# Fitting a helical minibinder to a CENP-V/GFA domain

The site on this CENP-V/GFA domain-containing protein from Alphaproteobacteria posed a problem of mixed chemistry. A binder had to cover hydrophobic side chains on the strands while accommodating the charges and exposed backbone of the surrounding loops.

Target sequence: MGDASYHGSCQCRAVTFEATLDLDHTITCNCSRCQRLGAVLSFTPAEKFHLSSGEDALVEYRFNKKMIAHRFCKICGIEPFAQGVSPDGAQMVAVNVNCLDGVDPRALASTHVDGRSV

Starting 94-residue binder: GGHGGEEESEEERRRRRLMEMMRELVKELMKKYGVDYDAAMFAMMYMAFLLHRSSPSDIEEFLRNFARALARYLGIEDEEEVMRIAEEIIRRFQ

Co-folded model of the target and the binder:
Amino acid sequence: MGDASYHGSCQCRAVTFEATLDLDHTITCNCSRCQRLGAVLSFTPAEKFHLSSGEDALVEYRFNKKMIAHRFCKICGIEPFAQGVSPDGAQMVAVNVNCLDGVDPRALASTHVDGRSV
Amino acid sequence: GGHGGEEESEEERRRRRLMEMMRELVKELMKKYGVDYDAAMFAMMYMAFLLHRSSPSDIEEFLRNFARALARYLGIEDEEEVMRIAEEIIRRFQ
Repeated sequence: MGDASYHGSCQCRAVTFEATLDLDHTITCNCSRCQRLGAVLSFTPAEKFHLSSGEDALVEYRFNKKMIAHRFCKICGIEPFAQGVSPDGAQMVAVNVNCLDGVDPRALASTHVDGRSV
Repeated sequence: GGHGGEEESEEERRRRRLMEMMRELVKELMKKYGVDYDAAMFAMMYMAFLLHRSSPSDIEEFLRNFARALARYLGIEDEEEVMRIAEEIIRRFQ
């Protein structure tokens, strides 16, 4: 239980990363972008997330007031993570756990956030 | 989240209530102030993540802290009005 180290990538592996994550507690959401991505998310401080390769393959997408940086691979289209500041001021990474090596996201007990009703 | 048909523990009931209150707060702030949807969703998902890790016993205090932080985070100047909205939500869920 608790934090463990994981390796992950986009589909084509042009983007690779390492992250310390707690997969006992993951999030799904039906808000606009999360629903379309089918994302399963775990949050970690930026100092516990390390991009291993593929900075040049990453495209940044921001919308509305552009507070959140959504990072996706320009080659395969997968969004392995998003970056933002949390309400308590921490620099956070929302990691798409679908991108983790050796993890079956369908086996995880996720908390669903109903963002559509907001 | 739980699966349908399972008995809900006291902790799960508290988390579900708090999740409902947080969603109502964000909904009210979106309606009243037109705040940034992407930032609001990021904040709500992050707080849901923290909630599951911490399992706070005083969910009303948690909501008050979230409301205060959210007002500053989303650039809402009238923090006192945000807190009044949060208190109204707390009363509705009592």

The binder's second helix lay across the strands, flanked by its first and third. All structures and binding effects described here were computational predictions, never measurements. Each variant was built on and compared with the parent sequence, the best design up to that point.

## 1. F42Y/M44T

The verdict on F42Y/M44T was a predicted loss of binding. In helix 2, tyrosine at 42 kept target F43 and I68 but exchanged G84 and M92 for L41, H70, A82 and A94. Threonine at 44 lost target V118 and only grazed V113, suggesting poorer hydrophobic cover, though neither mutation was isolated.

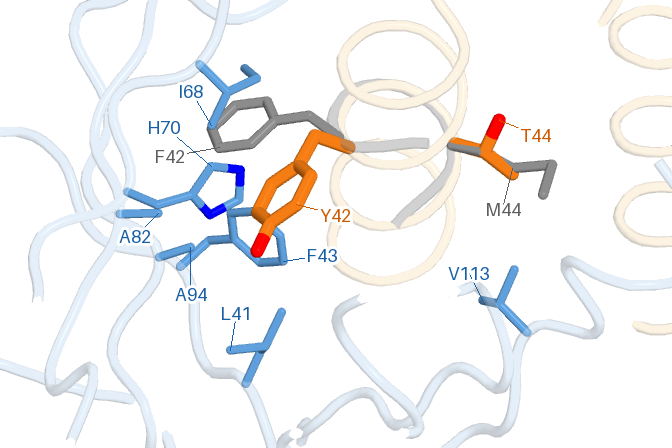
F42Y/M44T near target F43, I68, H70 and V113, with old side chains gray, new ones orange and target residues blue. Each close-up shows one of several predicted models, with close polar atoms joined by dashes; the text follows the consensus of the predictions, so the two can differ.

## 2. A39G/A69R

According to the model, A39G/A69R likely enhanced binding. Arginine in helix 3 kept the contact with target P87 and added a salt bridge to D88. Glycine at 39 loosened its contact with target M67, while binder G34 and D36 gained hydrogen bonds to target K65 and M67. Removing the methyl may have let the loops settle together. Both mutations entered the parent sequence.

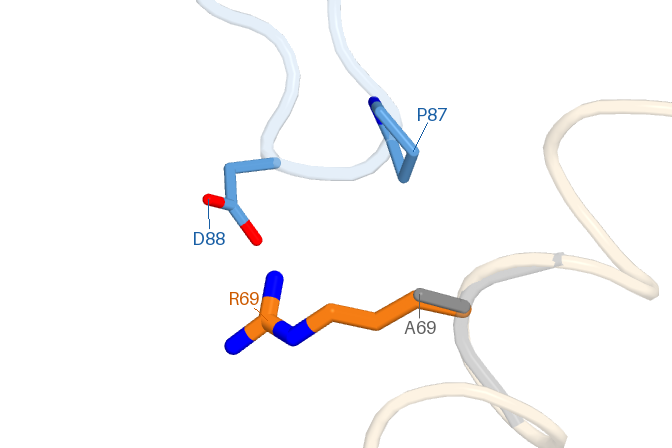
A69R beside target P87 and D88.

## 3. V26L/Y73W

The predicted outcome of V26L/Y73W was a large loss. Leucine in helix 1, although bigger than valine, scarcely reached target V118. Tryptophan in helix 3 stayed against target M67, S86 and P87 and hydrogen-bonded to the backbone there, but binder D36 lost its bond to target M67. The added bulk may have disturbed the fit.

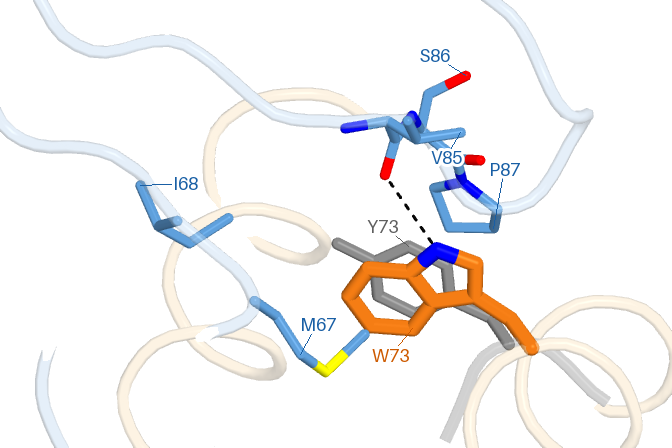
Y73W with target M67, V85, S86 and P87.

## 4. K27R/M45A

As for K27R/M45A, the modelled binder ended up binding worse. Arginine at 27 met target V118 just as lysine had. Binder M45, midway along helix 2, had reached target I27, C29, C34, L41, F43 and V113, whereas alanine retained only F43. An emptied hydrophobic pocket was the likelier cause.

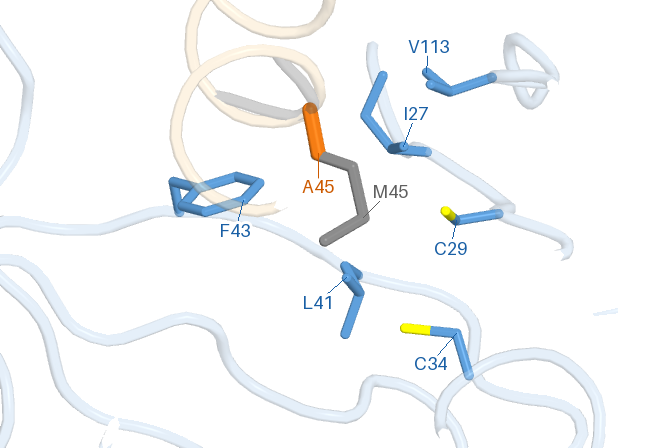
M45A amid target I27, C29, C34, L41 and F43.

## 5. M44L/L74F

The sequence containing M44L/L74F was predicted to bind more tightly. Phenylalanine at 74 turned a glancing contact with target M67 into a steady one, plausibly because a broad ring suits methionine. Leucine at 44 only brushed target V113 and V118. Binder D36 and Y37 also gained hydrogen bonds to the backbone of target K66 and S32, respectively. The pair joined the parent sequence, with the credit undivided.

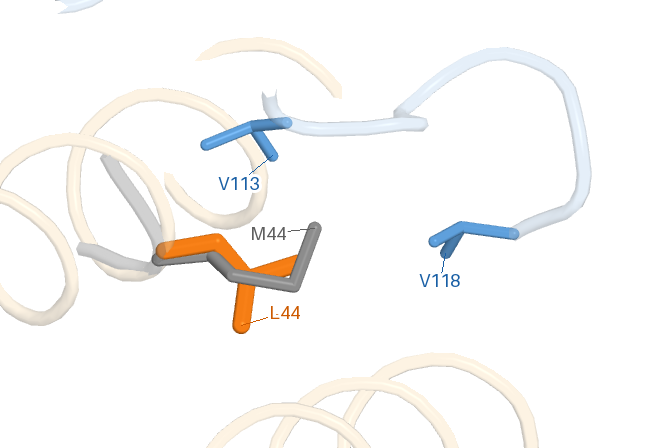
M44L near target V113 and V118.

## 6. G1N/Y73W

With G1N/Y73W, computed binding decreased. Position 1 had no lasting target contact as either residue, which pointed to the tryptophan. Yet it kept tyrosine's contacts, including the hydrogen bond to the target V85 backbone, and added packing against V85. Binder F42 lost target Q83, but the contacts offered no clear explanation.

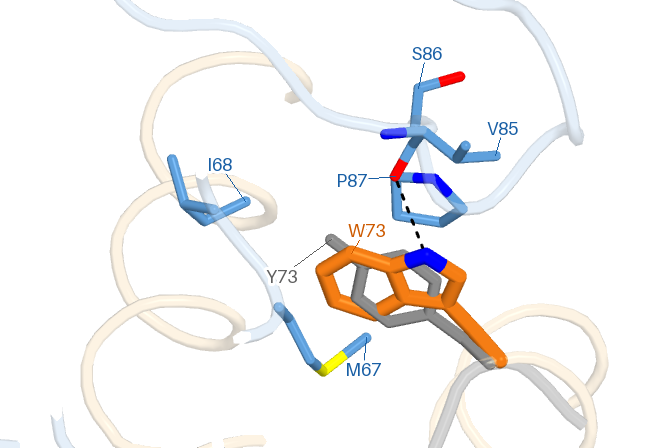
Y73W against target M67 and the V85–P87 segment.

## 7. K27R/Y73W

K27R/Y73W was judged detrimental to predicted binding. Arginine at 27 added a hydrogen bond to the target S117 backbone, and tryptophan sat much as in variant 6. Binder F66 lost target P87 and binder F42 lost target Q83, hinting that the larger ring displaced its neighbors.

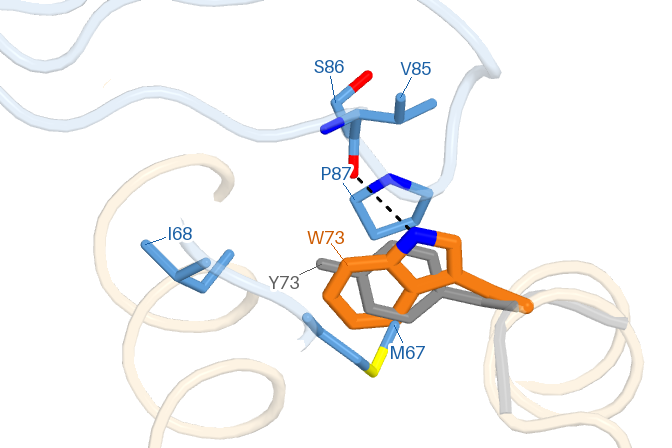
Y73W alongside target M67, S86 and P87.

## 8. H52M/Y73W

The model indicated that H52M/Y73W likely diminished binding. Methionine near the end of helix 2 stayed against target H25 and T111, giving up histidine's hydrogen bond to T111 while its backbone bonded to H25. With tryptophan at 73, binder F66 and L70 both lost target P87, so position 52 could not be blamed alone.

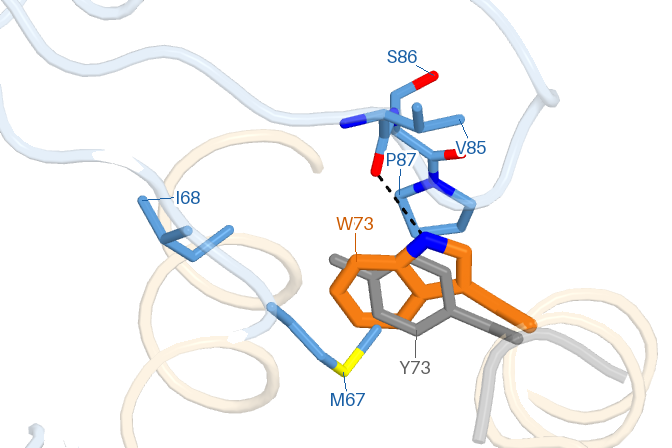
Y73W near target M67, I68 and P87.

## 9. R23Q/Y73W

For R23Q/Y73W, the computed result was weaker engagement of the target. Glutamine in helix 1 kept target V118 but lacked arginine's hydrogen bond to S117. Tryptophan made its usual contacts, while binder Y46 lost target P87, again suggesting crowding around that proline.

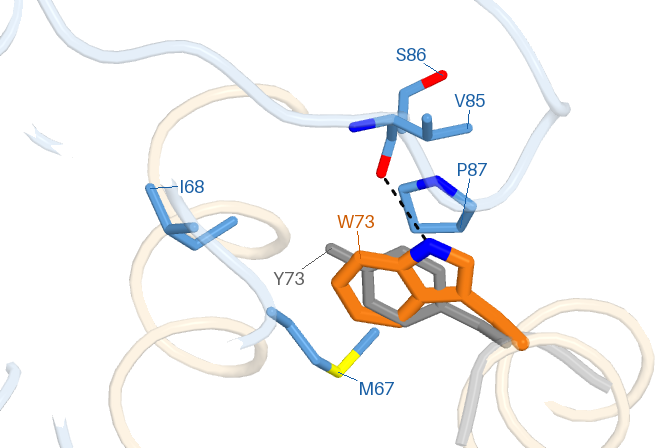
Y73W beside target V85, S86 and P87.

## 10. Y73N/F74H

Y73N/F74H left the binder with far worse predicted binding. Asparagine hydrogen-bonded to the backbone of target S86 and P87 but provided none of tyrosine's packing. Histidine still met target M67, while binder G34 and D36 lost their bonds to target K65. Smaller, more polar side chains apparently covered this methionine and proline poorly.

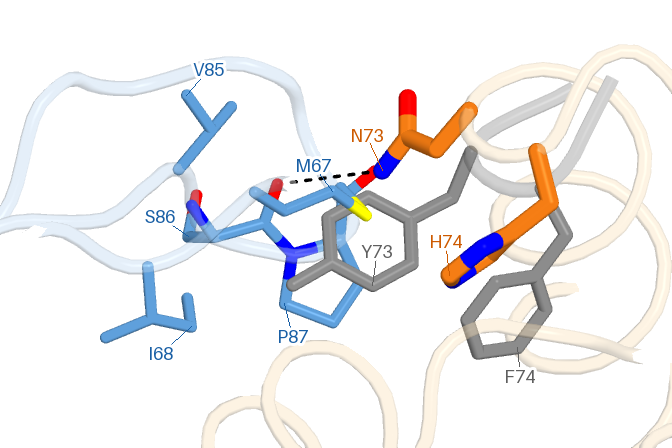
Y73N/F74H with target M67, S86 and P87.

## 11. D36N/D38Y

The sequence carrying D36N/D38Y bound much more loosely in the model. Binder D36, just before helix 2, had hydrogen-bonded to the backbone of target K65, K66 and M67, whereas asparagine merely grazed N64. Tyrosine at 38 kept target F63 but lost I68 and the hydrogen bond to H70. Compact carboxylates probably suited the backbone amides and histidine of this lysine-rich region better.

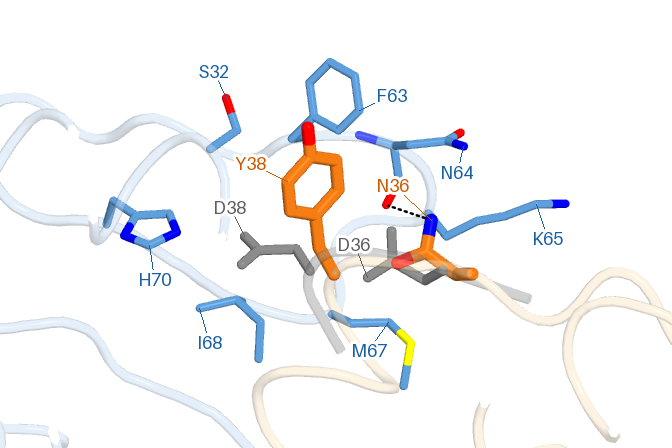
D36N/D38Y near target F63, N64, K65, M67 and H70.

## 12. A43P/F49Y

A43P/F49Y brought a large decrease in predicted binding. Tyrosine at 49 traded target S42 for H25 and added a hydrogen bond to the F43 backbone. Proline at 43 still met target P87, but binder D36 lost its bonds to the target loop. Proline lacks an amide hydrogen and may have distorted helix 2, though the tyrosine was not tested separately.

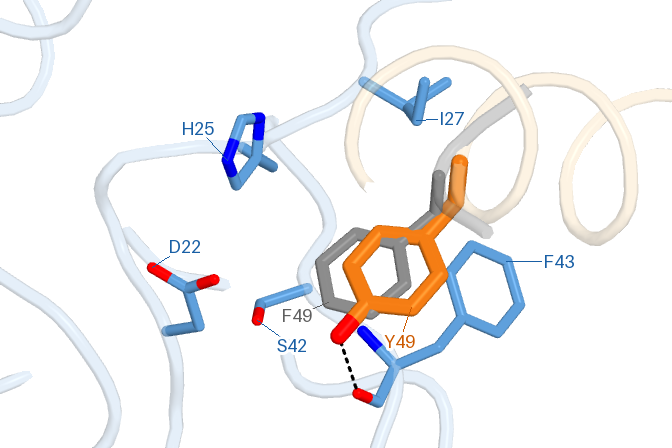
F49Y with target H25, I27, S42 and F43.

## 13. L44S/M45W

The L44S/M45W variant proved strongly detrimental in the calculation. Serine at 44 retained only a faint contact with target V113. Tryptophan kept all of methionine's partners and added target A94, yet binder D36 lost its bonds to target K66 and M67. The rigid ring may have shifted the helix, or serine may have weakened its hydrophobic flank.

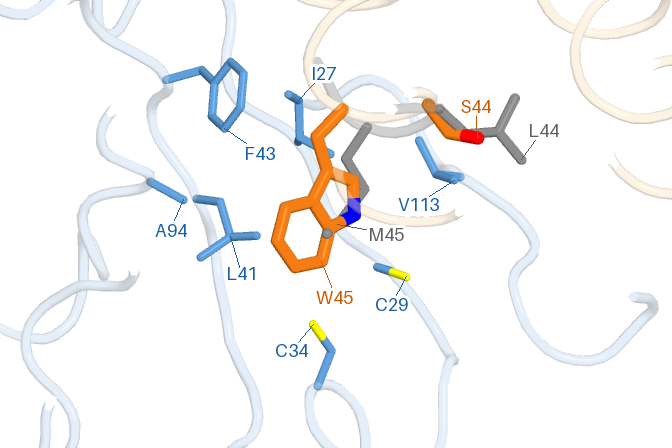
L44S/M45W among target I27, L41, F43, A94 and V113.

## 14. D36H/D38M

By the model's account, D36H/D38M likely weakened binding greatly. Both new side chains rested against target F63, and the aspartates' hydrogen bonds to the target K65–M67 backbone and H70 disappeared. As in variant 11, uncharged replacements seemed unable to hold this loop.

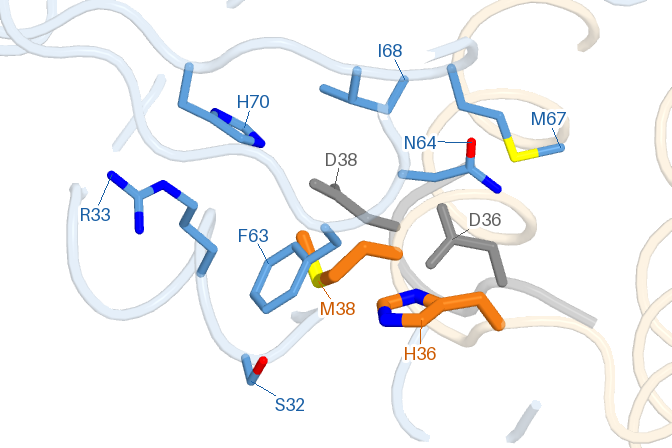
D36H/D38M near target F63, M67, I68 and H70.

## 15. D36L/R69N

The expected effect of D36L/R69N on target engagement was a loss. Leucine lay against target N64 and K65, but its side chain could accept no hydrogen bonds. Asparagine at 69 kept target P87 and lost D88. The drop was smaller than when both aspartates were replaced, consistent with a contribution from binder D38.

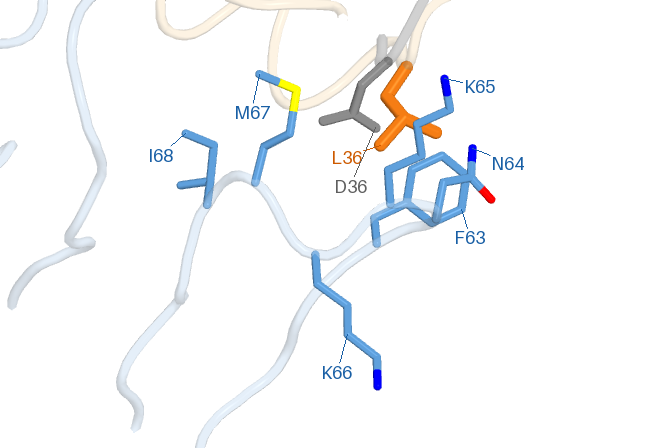
D36L beside target N64, K65, K66 and M67.

## 16. A48K/L70F

As for A48K/L70F, the binder was predicted to bind far worse. Lysine in helix 2 pressed against target I27, T111 and V113, where alanine had made only slight contact, placing a charge on a largely nonpolar patch. Phenylalanine in helix 3 lost leucine's contact with target P87. Either change could have been costly.

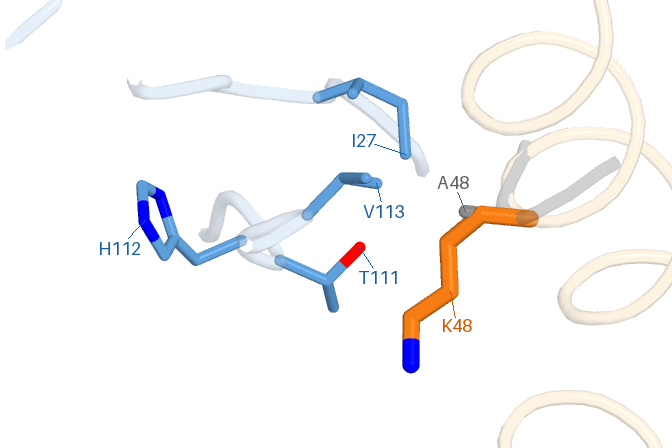
A48K against target I27, T111 and V113.

## 17. Y37R/Y73W

The sequence with Y37R/Y73W bound more loosely in the prediction. Binder Y37 had contacted target C31, F63 and N64 and hydrogen-bonded to the S32 backbone. Arginine abandoned these for the backbone of target G115 and V118. Tryptophan sat as before, and since its other pairings had also lost ground, arginine's own effect remained uncertain.

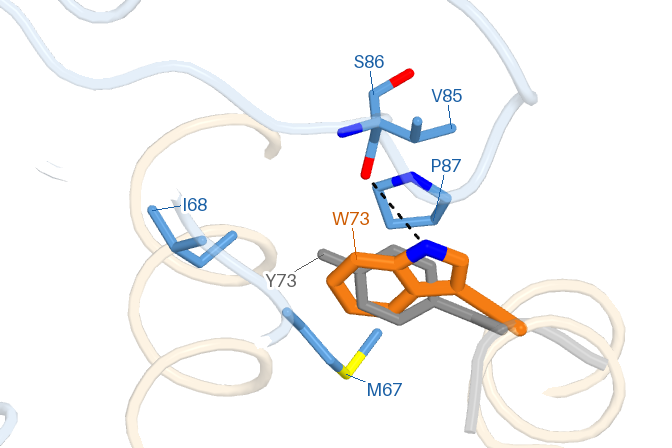
Y73W next to target M67, V85 and P87.

## 18. M30L/H52I

Under M30L/H52I, computed binding was essentially unchanged. Position 30 in helix 1 only skimmed target V118 with either side chain. Isoleucine at 52 maintained contact with target H25 and T111 without histidine's hydrogen bond, suggesting that this bond was dispensable. The parent sequence was retained.

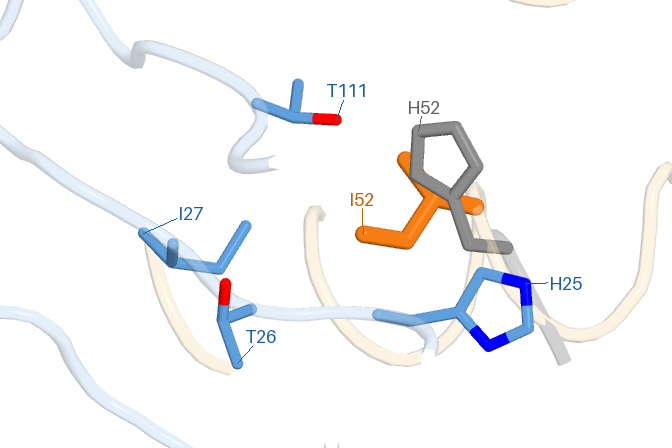
H52I beside target H25 and T111.

## 19. M41A/F42Y

M41A/F42Y was inconsequential for predicted binding. Alanine at 41 kept target C31 but lost G115 and V118, while binder M30 and Y37 picked up V118, perhaps compensating. Tyrosine at 42 made the same contacts as in variant 1, so that earlier loss may have owed more to M44T. The parent sequence again stayed.

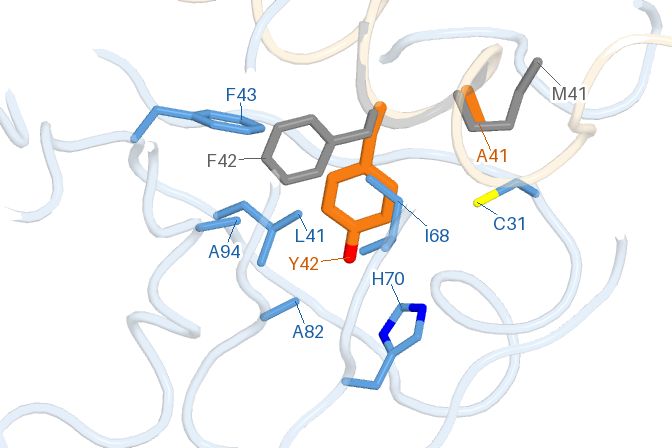
M41A/F42Y with target C31, L41, F43, I68 and H70.

## The resulting design

The best design was variant 5, carrying A39G/M44L/A69R/L74F. It was predicted to bind far better than the start, with a confidently modelled interface.

Final sequence: GGHGGEEESEEERRRRRLMEMMRELVKELMKKYGVDYDGAMFALMYMAFLLHRSSPSDIEEFLRNFARRLARYFGIEDEEEVMRIAEEIIRRFQ

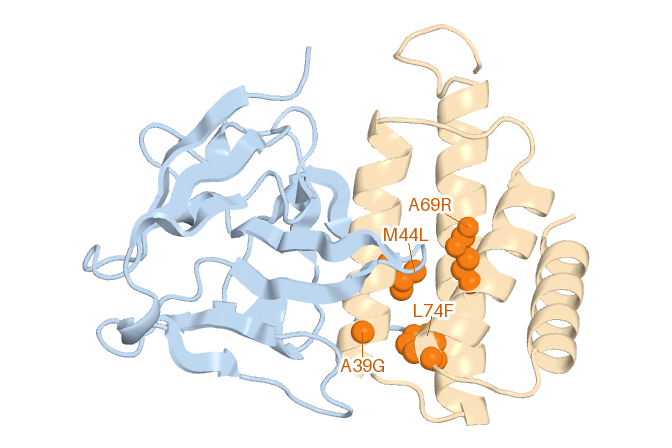
The final complex, with the target pale blue, the binder pale orange and side chains that differ from the start as orange spheres.

## What this target wants from a binder

Because mutations came in pairs, these preferences were inferences. The predictions favored a hydrophobic face on binder helix 2, with flexible M45 in the pocket around target I27, L41 and F43, and aromatic rings at binder 42, 46 and 49. Binder positions 30, 41, 42 and 52 showed some tolerance for substitution.

At the target's F63–H70 stretch, they favored binder D36 for the backbone and D38 for the histidine, with G39 and Y37 alongside. Around target M67, P87 and D88, they favored binder F74, Y73 and R69, although the arginine's salt bridge had given way to simple contact in the final model.

The changes to avoid were those that accompanied predicted losses: replacing the binder's aspartates at 36 and 38, alanine or tryptophan at 45, small polar residues at 44, proline at 43, lysine at 48, and polar substitutions at 73 and 74. Every variant with tryptophan at 73 fared worse despite its preserved contacts, so filling more of this surface was no guarantee of tighter predicted binding.